A methionine sits midway along a strand of the target, a GntR-family transcriptional regulator from Burkholderiales, with a glutamate on either side of it. That strand and the helices and loops nearby form the site for a 63-residue minibinder. Every structure and effect on binding described here is a computed prediction, not a measurement.

Target sequence: MTQNNQPPAAKPTLYQSISDHLLEMIREGQFPVGAKLPTEMELCEQFGVGRHTAREAVRKLTDLGVVERRRRAGTTVVRQHPEPQFGLELETTNQLQRYLEFTDLHVHKRVMDLSKLPRETALDGDPADWFKVETYRCVPGTKRAISWTDIYLRKEYEAVADFISSKPGGVYPLLEEHCGEVVEAIEMEISASRFPPRVARFLEYEAADPALLIIRSFRNPSGKLLEVAVSFYPPYEFRYVTRLSRRDGQHKTRS

Starting binder: MNDWDEFFIEEIDSVEVTVEEDDDGETTVTIDIEGKAKQNGRTFLVRIRIRFTFDKDGDLILR

Computed backbone of the complex, before any changes:
């Protein structure tokens, strides 16, 4: 029994394990687009399972839009990757996107004694409860800084700052890993700004130059604000792109 | 490992667009999107606000 209905790392059901395996084989090209999957009977034999389990595994792949059942033709691979549900994507240039995937944030400095909190963010209450870590990211293989992020954290999470440069993936996973928090909600505000003078000097831009300002606020299930990240990006090297599509849960879509 | 490859809105609950003009003739366009997003098998509640302000001549105002 997959009774561990806790974190996503809990044991999957038997049909889920089979569908995950088949999906991996499709992703790796063992069943290219246009190929037929094994029949339900062949899956039963291959995986040592009953017909209901094999059928549910195939149904899962069908629901993901990776395969399609056709009368008389069996089950055919129609996509190598699951169809996006509704998608809102953050896109940078190809160079910057790869940088973000494989580099750590670099810490410029910590500011432990804040006299004020920025007014245009979700931050509230006593500045003494918060501290700031000034960070930046570089083009891979160079010292060229391409973006700046001020990360505001509650002082009770001070130990997290020691790990910011040591792992990819940003700060909120560190809050979950080291502080026992769970991030449930993310608020993002996107607007146009000028670079603050200190950031402009560091990134070697003019203070009057336009910047894409992205503010992200991270909250736990009780609504407690855990982190606010204030990021400045140069407009020529960063583009926010959003794609919205209809979810098939309500309607059938034709591809 | 890959923060950006699998982040996407799973469900749209609302999209609201407002246009407000202040006493100085400055126009602010706000787009608010609320929904749920998935990243690395995790579902998050997401609110995205996009805001731009234009002066009376239609030029973008930078803060």

The binder's third strand pairs backbone to backbone with the target strand carrying that methionine, Met188, while its two terminal loops touch the surface to either side. Below, residues numbered up to 63 are the binder's and all higher numbers are the target's. Each mutant is built on and compared with the template, the best design so far.

Mutant 1 is Asp5Pro+Val15Tyr. Asp5 lies near the like-charged Glu101, and Val15, on the first strand, has no lasting contact. The swaps leave the predicted hold on the target tighter, and this becomes the template. Neither new residue finds a steady partner, but the pose shifts, Asp3 gains a salt bridge to Arg137, and Gln39 loses its hydrogen bond to Tyr172. Relief of charge repulsion may contribute.

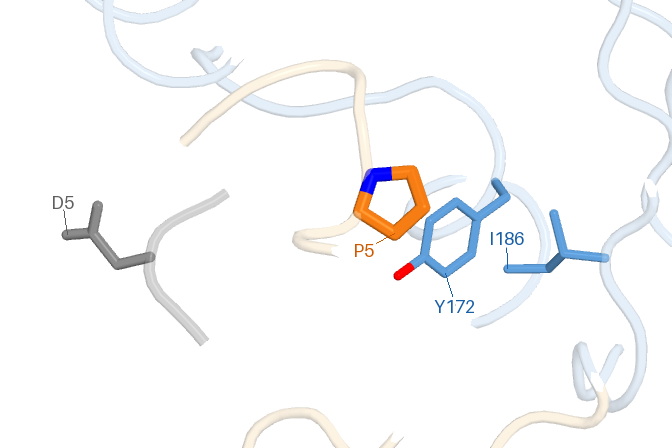
Asp5Pro near target Tyr172 and Ile186, with the old side chain gray, the new one orange and target residues blue. The close-ups each come from a single predicted structure, whose polar contacts are dashed; the discussion ignores those that don't recur across predictions.

Mutant 2 is Asp3Ser+Ser14Tyr+Arg51His. Asp3 and Arg51 form salt bridges with Arg137 and Glu189 respectively, while Ser14 is unengaged. The computed verdict is improved binding, and all three swaps carry forward. Ser3 only grazes the target, Tyr14 rests against Lys252, and His51 hydrogen-bonds to Glu189 and touches Ser191. The added packing, in a shifted pose, may outweigh the lost salt bridges.

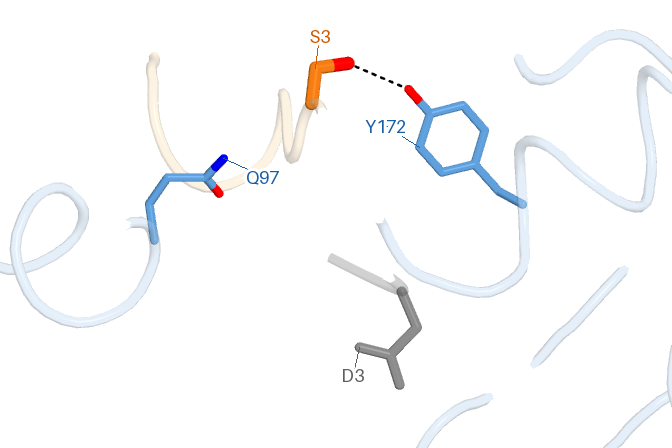
Asp3Ser with target Gln97 and Tyr172.

Mutant 3 is Glu11Asp+Ile12Phe+Ile50Met. Of the old residues, only Ile50 has a steady partner, Ile190. Predicted binding deteriorates versus the template. Asp11 forms a salt bridge with Arg247, Phe12 meets Leu88, Leu244 and Ser245, and Met50 stays on Ile190. However, the binder shifts and Pro5 and Glu6 leave Ile186, so the first strand's gains may come at the N-terminal loop's expense.

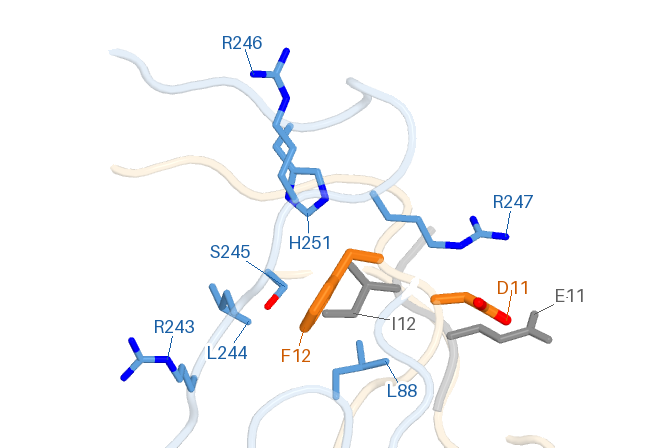
Ile12Phe+Glu11Asp with target Leu88, Leu244, Ser245 and Arg247.

Mutant 4 is Phe7Ile+Glu16Gln+His51Arg. Phe7 nestles against Leu96, Leu100 and Met188, His51 contacts Glu189 and Ser191, and Glu16 is free. The resulting binder is predicted to be inferior to the template. Ile7 merely brushes Tyr172 and Ile186, Gln16 skims Thr253, and Arg51 restores its salt bridge. Removing the ring from that hydrophobic patch is a plausible cost, though the reversion at 51 may also matter.

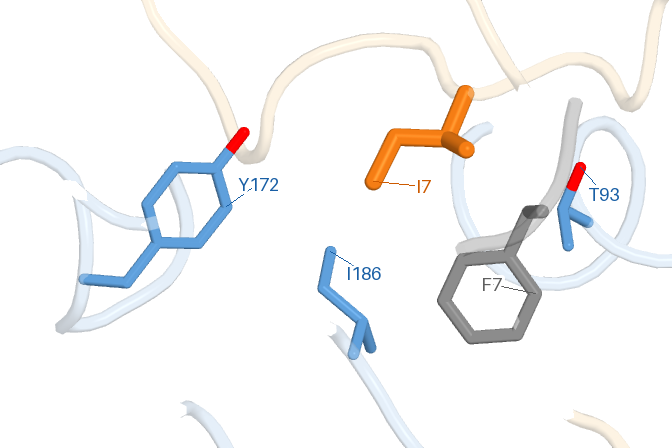
Phe7Ile with target Thr93, Tyr172 and Ile186.

Mutant 5 is Asn2Thr+Glu11Gln+Leu62Arg. Asn2 grazes Gln97 and Glu101, Glu11 has no partner, and Leu62 lies against Ala192, Ser193, Arg194 and Pro210. Modelled binding is severely impaired. Thr2 and Gln11 make no stable contact. Arg62 keeps the leucine's neighbors but sets a positive charge beside Arg194, which probably repels it.

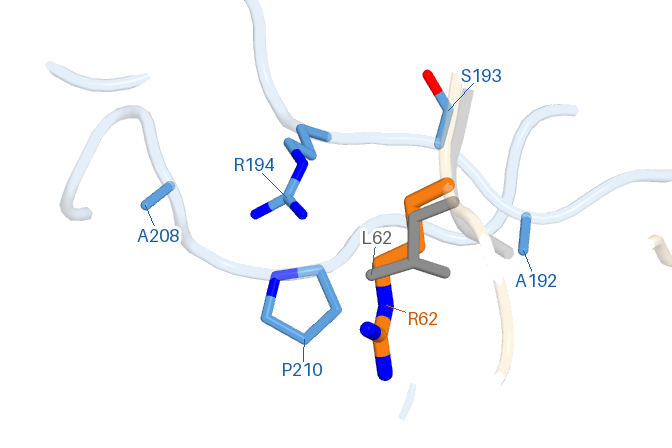
Leu62Arg with target Ala192, Ser193, Arg194 and Pro210.

Mutant 6 is Glu16Asp+Ile33Arg+Leu45Arg. Glu16 is unengaged, Ile33 on the second strand touches Leu90, and Leu45 on the third covers Glu184 and Ala185. Applied to the template, these swaps are expected to strongly disfavor binding. Asp16 stays free, Arg33 hydrogen-bonds to Thr242 and meets Leu244, and Arg45 keeps the backbone pairing but no longer lies against Glu184. Putting charges at two hydrophobic positions may be what shifts the pose and pulls Pro5 off Tyr172 and Ile186.

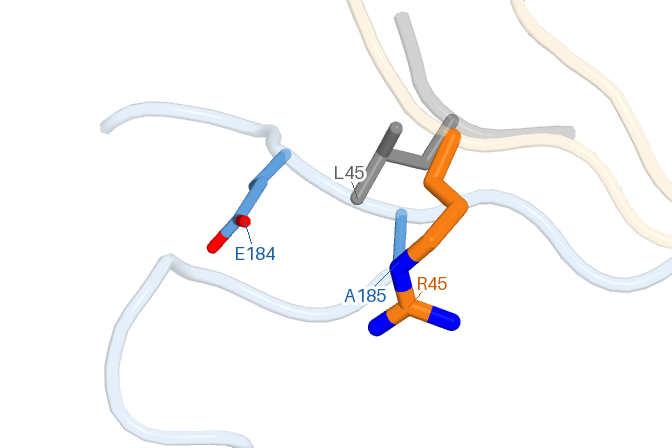
Leu45Arg with target Glu184 and Ala185.

Mutant 7 is Phe8Tyr+Arg63Gln. Phe8 leans on Gln97, and Arg63 lightly touches Ala192, Ser193 and Arg194. The pair leaves the modelled hold looser. Tyr8 moves to Asn94, and Gln63 makes a backbone hydrogen bond with Ala192. The N-terminal loop rearranges its contacts, with Pro5 leaving Tyr172 and Ile186, which may cost more than the new bond returns.

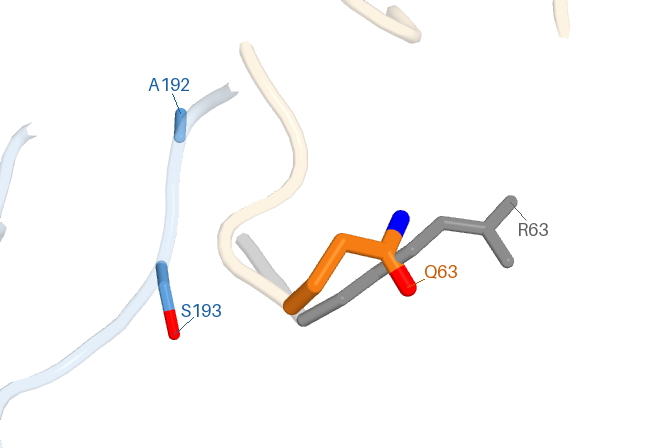
Arg63Gln with target Ala192 and Ser193.

Mutant 8 is Phe7Tyr+Leu45Phe+Leu62Met. Phe7 sits on Leu96, Leu100 and Met188, Leu45 on Glu184 and Ala185, and Leu62 on the patch around Pro210. The predicted verdict is steady binding, and the template stays. Tyr7 keeps the old partners and adds Thr92 and Tyr240, Phe45 retains Glu184 and the strand pairing, and Met62 occupies the leucine's place. Each swap keeps an aromatic or hydrophobic side chain, which probably explains the tolerance.

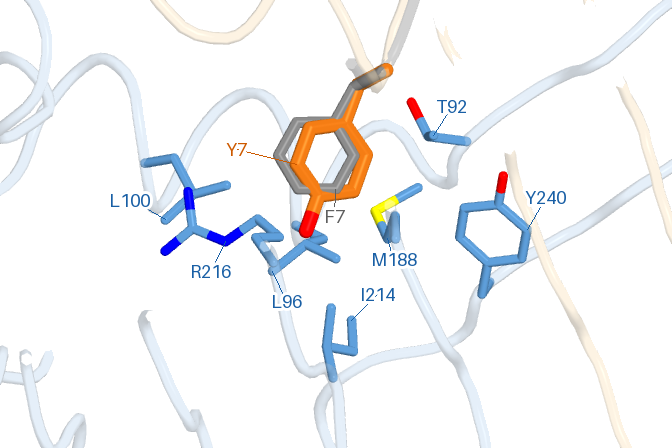
Phe7Tyr with target Thr92, Leu96, Leu100, Met188 and Tyr240.

Mutant 9 is Val17Ala+Leu62Arg. Val17 just reaches His251, while Leu62 supplements its packing with a backbone hydrogen bond to Arg194. Computed binding deteriorates sharply. Ala17 has no lasting contact, the pose shifts, and Arg62 loses both that bond and Ala192 while sitting near the charge of Arg194. A second large drop with different accompanying swaps points to Arg62 as the likely cause.

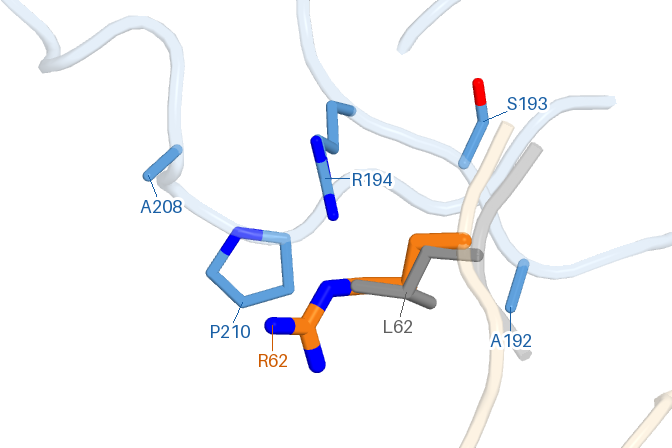
Leu62Arg with target Ser193, Arg194, Ala208 and Pro210.

Mutant 10 is Glu6Phe+Ile12Lys+Val17Thr. Glu6 forms a salt bridge with Arg216 and lies across Ile186 and Met188, Ile12 is free, and Val17 skims His251. The swaps are predicted to make the binder inferior to the template. Phe6 moves onto Leu96, Leu100, Ile214 and Tyr240, Lys12 grazes Ser245, and Thr17 is unengaged. Trp4 loses Leu100, so the new ring may displace a neighbor as well as forfeit the salt bridge.

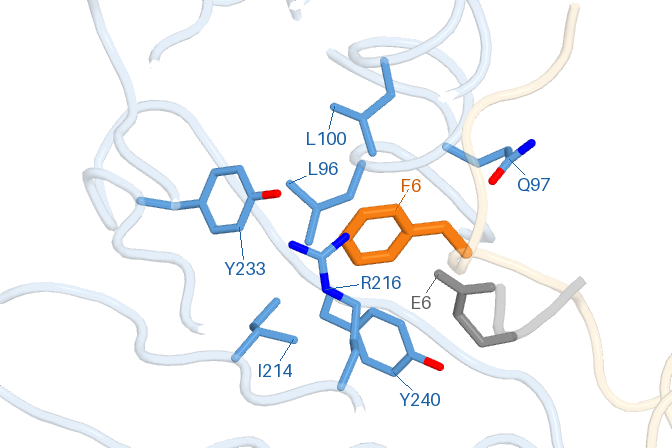
Glu6Phe with target Leu96, Leu100, Ile214, Arg216 and Tyr240.

Mutant 11 is Gln39Asp+Arg49Phe. Gln39 has no stable partner in this template, and Arg49 pairs through its backbone with Met188 and Ile190. Predicted binding is preserved, and neither swap is kept. Asp39 brushes Tyr172, and Phe49 maintains the pairing while resting on Glu189. Position 49 seems to contribute mainly through its backbone.

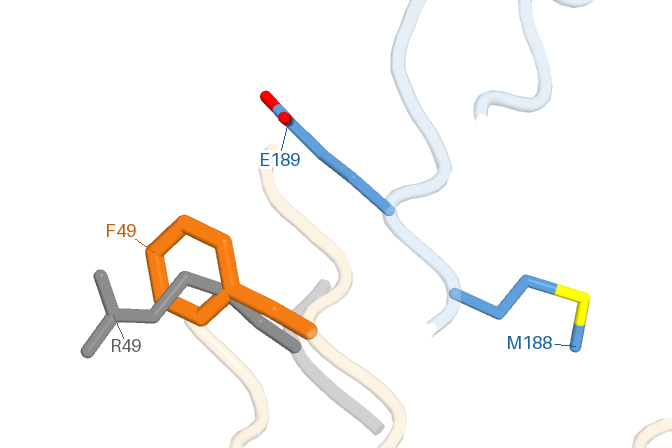
Arg49Phe with target Met188 and Glu189.

Mutant 12 is Trp4Phe+Ile12Leu. Trp4 contacts Gln97, Leu100, Gly169 and Gly170, whereas Ile12 touches nothing consistently. Applied to the template, the pair is computed to favor binding, and both swaps carry forward. Phe4 keeps Leu100 and the glycines and trades Gln97 for Glu101 and Arg216, while Leu12 remains free. Asn2 settles on Glu101, and Ser3 meets Pro173 and hydrogen-bonds to the Gly170 backbone. The smaller ring may let the whole loop seat more closely.

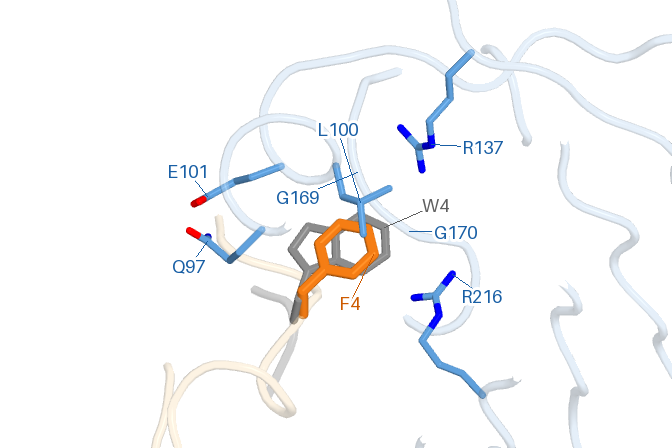
Trp4Phe with target Leu100, Glu101, Gly169, Gly170 and Arg216.

Mutant 13 is Glu6Phe+Tyr14Ser. Glu6 has its salt bridge to Arg216, and Tyr14 lies against Lys252 and Arg254. These swaps leave the predicted hold looser than the template's. Phe6 touches Met188 and Arg216 but offers no opposing charge, Ser14 loses contact, and Phe4 leaves the two glycines. Either the missing salt bridge or the missing tyrosine could be responsible.

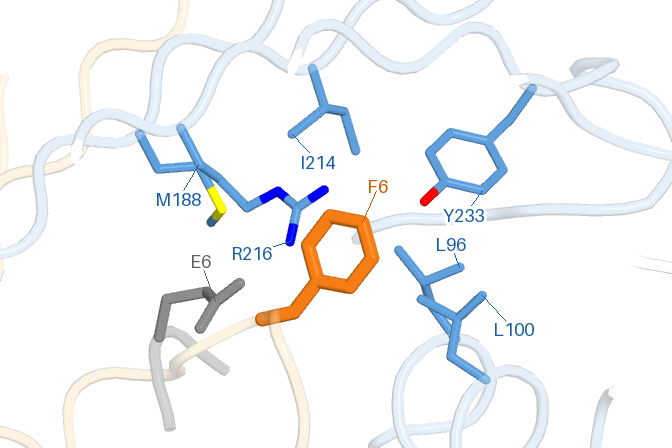
Glu6Phe with target Leu100, Met188 and Arg216.

Mutant 14 is Tyr15Ala+Phe44Leu. Tyr15 now rests on Leu244, and Phe44 on Tyr172 and Val183. The modelled verdict is much worse binding. Ala15 scarcely reaches Leu244, Leu44 touches Glu184 instead of the old partners, and a shift in pose costs Asn2 and Ser3 their recently gained contacts. One or both rings probably help brace the binder.

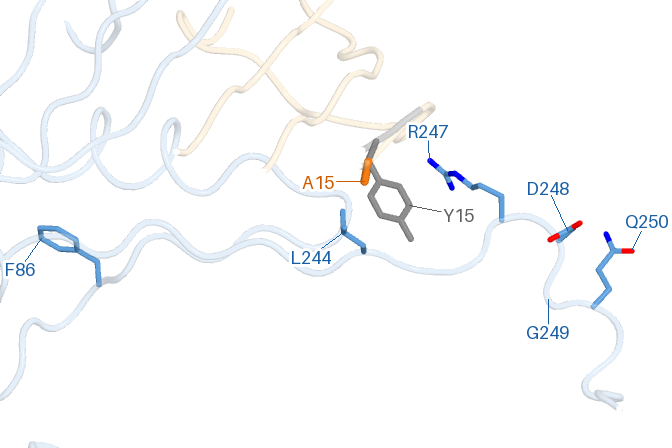
Tyr15Ala with target Phe86, Leu244 and Arg247.

Mutant 15 is Phe4Glu+Glu6Gln+Arg49Asp. Phe4 sits among Leu100, Glu101, Arg216 and the glycines, Glu6 pairs with Arg216, and the Arg49 backbone bonds to Met188 and Ile190. Predicted binding falls steeply versus the template. Glu4 contacts Leu100 and Arg137 and hydrogen-bonds to Tyr233, Gln6 moves to Gln97 and Leu100, and Asp49 keeps the backbone bonds. Losing both a ring and a salt bridge plausibly unseats the loop, and Asp49 may also suit the acidic target strand poorly.

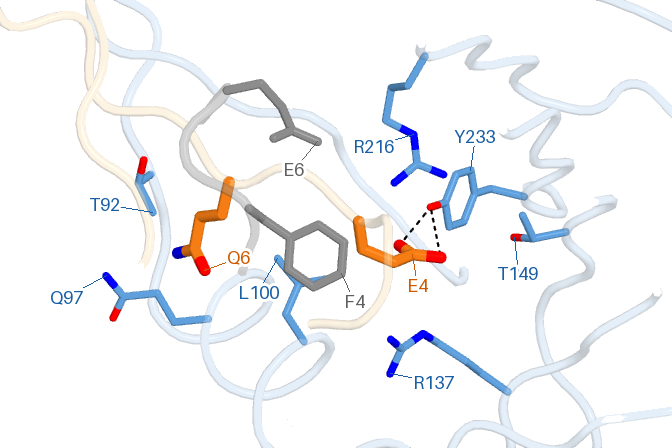
Phe4Glu+Glu6Gln with target Gln97, Leu100, Arg137, Arg216 and Tyr233.

Mutant 16 is Leu12Pro+Glu34Arg. Both are strand positions without a steady target contact. The binder is expected to be far inferior to the template. Pro12 just brushes Lys252 and Arg34 stays free, so their own contacts do not explain the drop. Proline lacks a backbone NH and may distort the first strand, consistent with a shifted pose in which Asn2 and Phe4 leave Glu101.

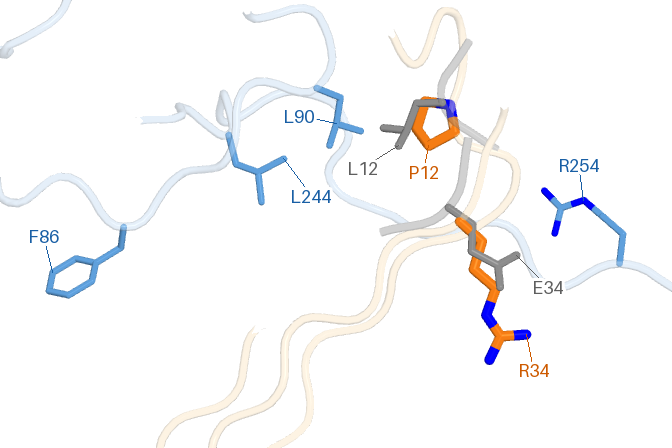
Leu12Pro+Glu34Arg with target Phe86, Leu90, Leu244 and Arg254.

Mutant 17 is Asp13Ser+Tyr15Glu+Arg63Gln. Asp13 grazes Lys252, Tyr15 covers Leu244, and Arg63 skims Ala192 through Arg194. Computed binding is greatly impaired. Ser13 is unengaged, Glu15 hardly touches Leu244, and Gln63 again bonds to the Ala192 backbone. A carboxylate is probably a poor substitute for a ring beside leucine, though the other swaps may share responsibility.

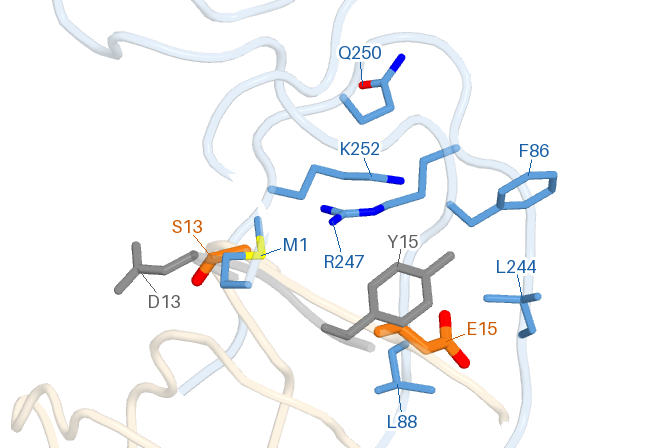
Tyr15Glu+Asp13Ser with target Leu88, Leu244 and Lys252.

Mutant 18 is Leu12Tyr+Thr43Ser+Ile48Phe. Leu12 is free, Thr43 brushes Glu184, and Ile48 sits on Met188. Applied to the template, the set is predicted to strongly disfavor binding. Tyr12 touches Leu88 and hydrogen-bonds to the Ser245 backbone, Ser43 loses contact, and Phe48 adds Leu90 to Met188. The extra bulk may push the binder out of place, since the pose shifts and Asn2 and Ser3 lose their partners.

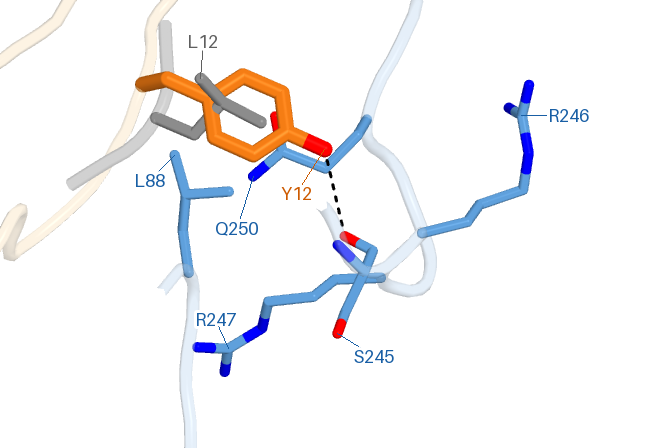
Leu12Tyr with target Leu88, Ser245 and Arg247.

The best design overall is mutant 12, which carries Asp3Ser+Trp4Phe+Asp5Pro+Ile12Leu+Ser14Tyr+Val15Tyr+Arg51His. It is predicted to bind far better than the starting binder, and its interface is modelled with confidence.

Final binder: MNSFPEFFIEELDYYEVTVEEDDDGETTVTIDIEGKAKQNGRTFLVRIRIHFTFDKDGDLILR

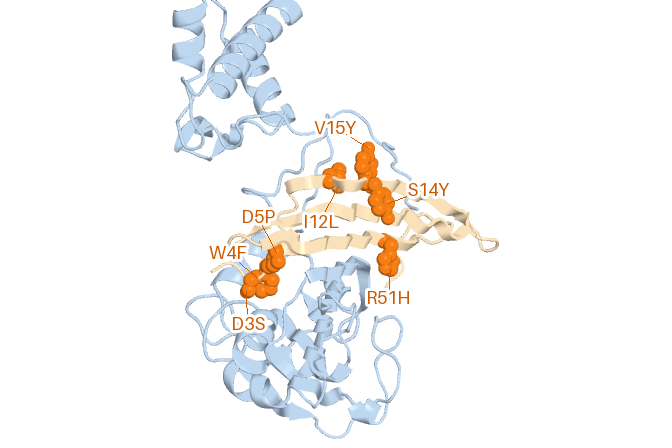
The final complex, with the target pale blue, the binder pale orange and side chains that differ from the start as orange spheres.

The predictions favor a binder whose strand pairs with target Glu184 through Ile190, using the backbone at positions 45, 47, 49 and 51. Around that pairing, the best design sets Arg42 against Glu176, Arg47 against Glu187, His51 against Glu189, Phe44 on Tyr172 and Val183, and isoleucines 48 and 50 on Met188 and Ile190. Because swaps always come in groups, preferences at single positions are inferences. In the N-terminal loop, the models favor serine at 3, phenylalanine at 4, proline at 5, glutamate at 6 facing Arg216, and phenylalanine or tyrosine at 7 over Leu96, Leu100 and Met188. Elsewhere they favor tyrosines at 14 and 15, an aliphatic residue at 12, and leucine or methionine at 62.

The predictions argue against arginine at 62 beside Arg194, against charges at the packing positions 4, 15, 33 and 45, and against proline in the first strand. Rings at 12 or 48 add local contacts but appear only in mutants with weaker predicted binding, where the N-terminal loop loses contacts of its own.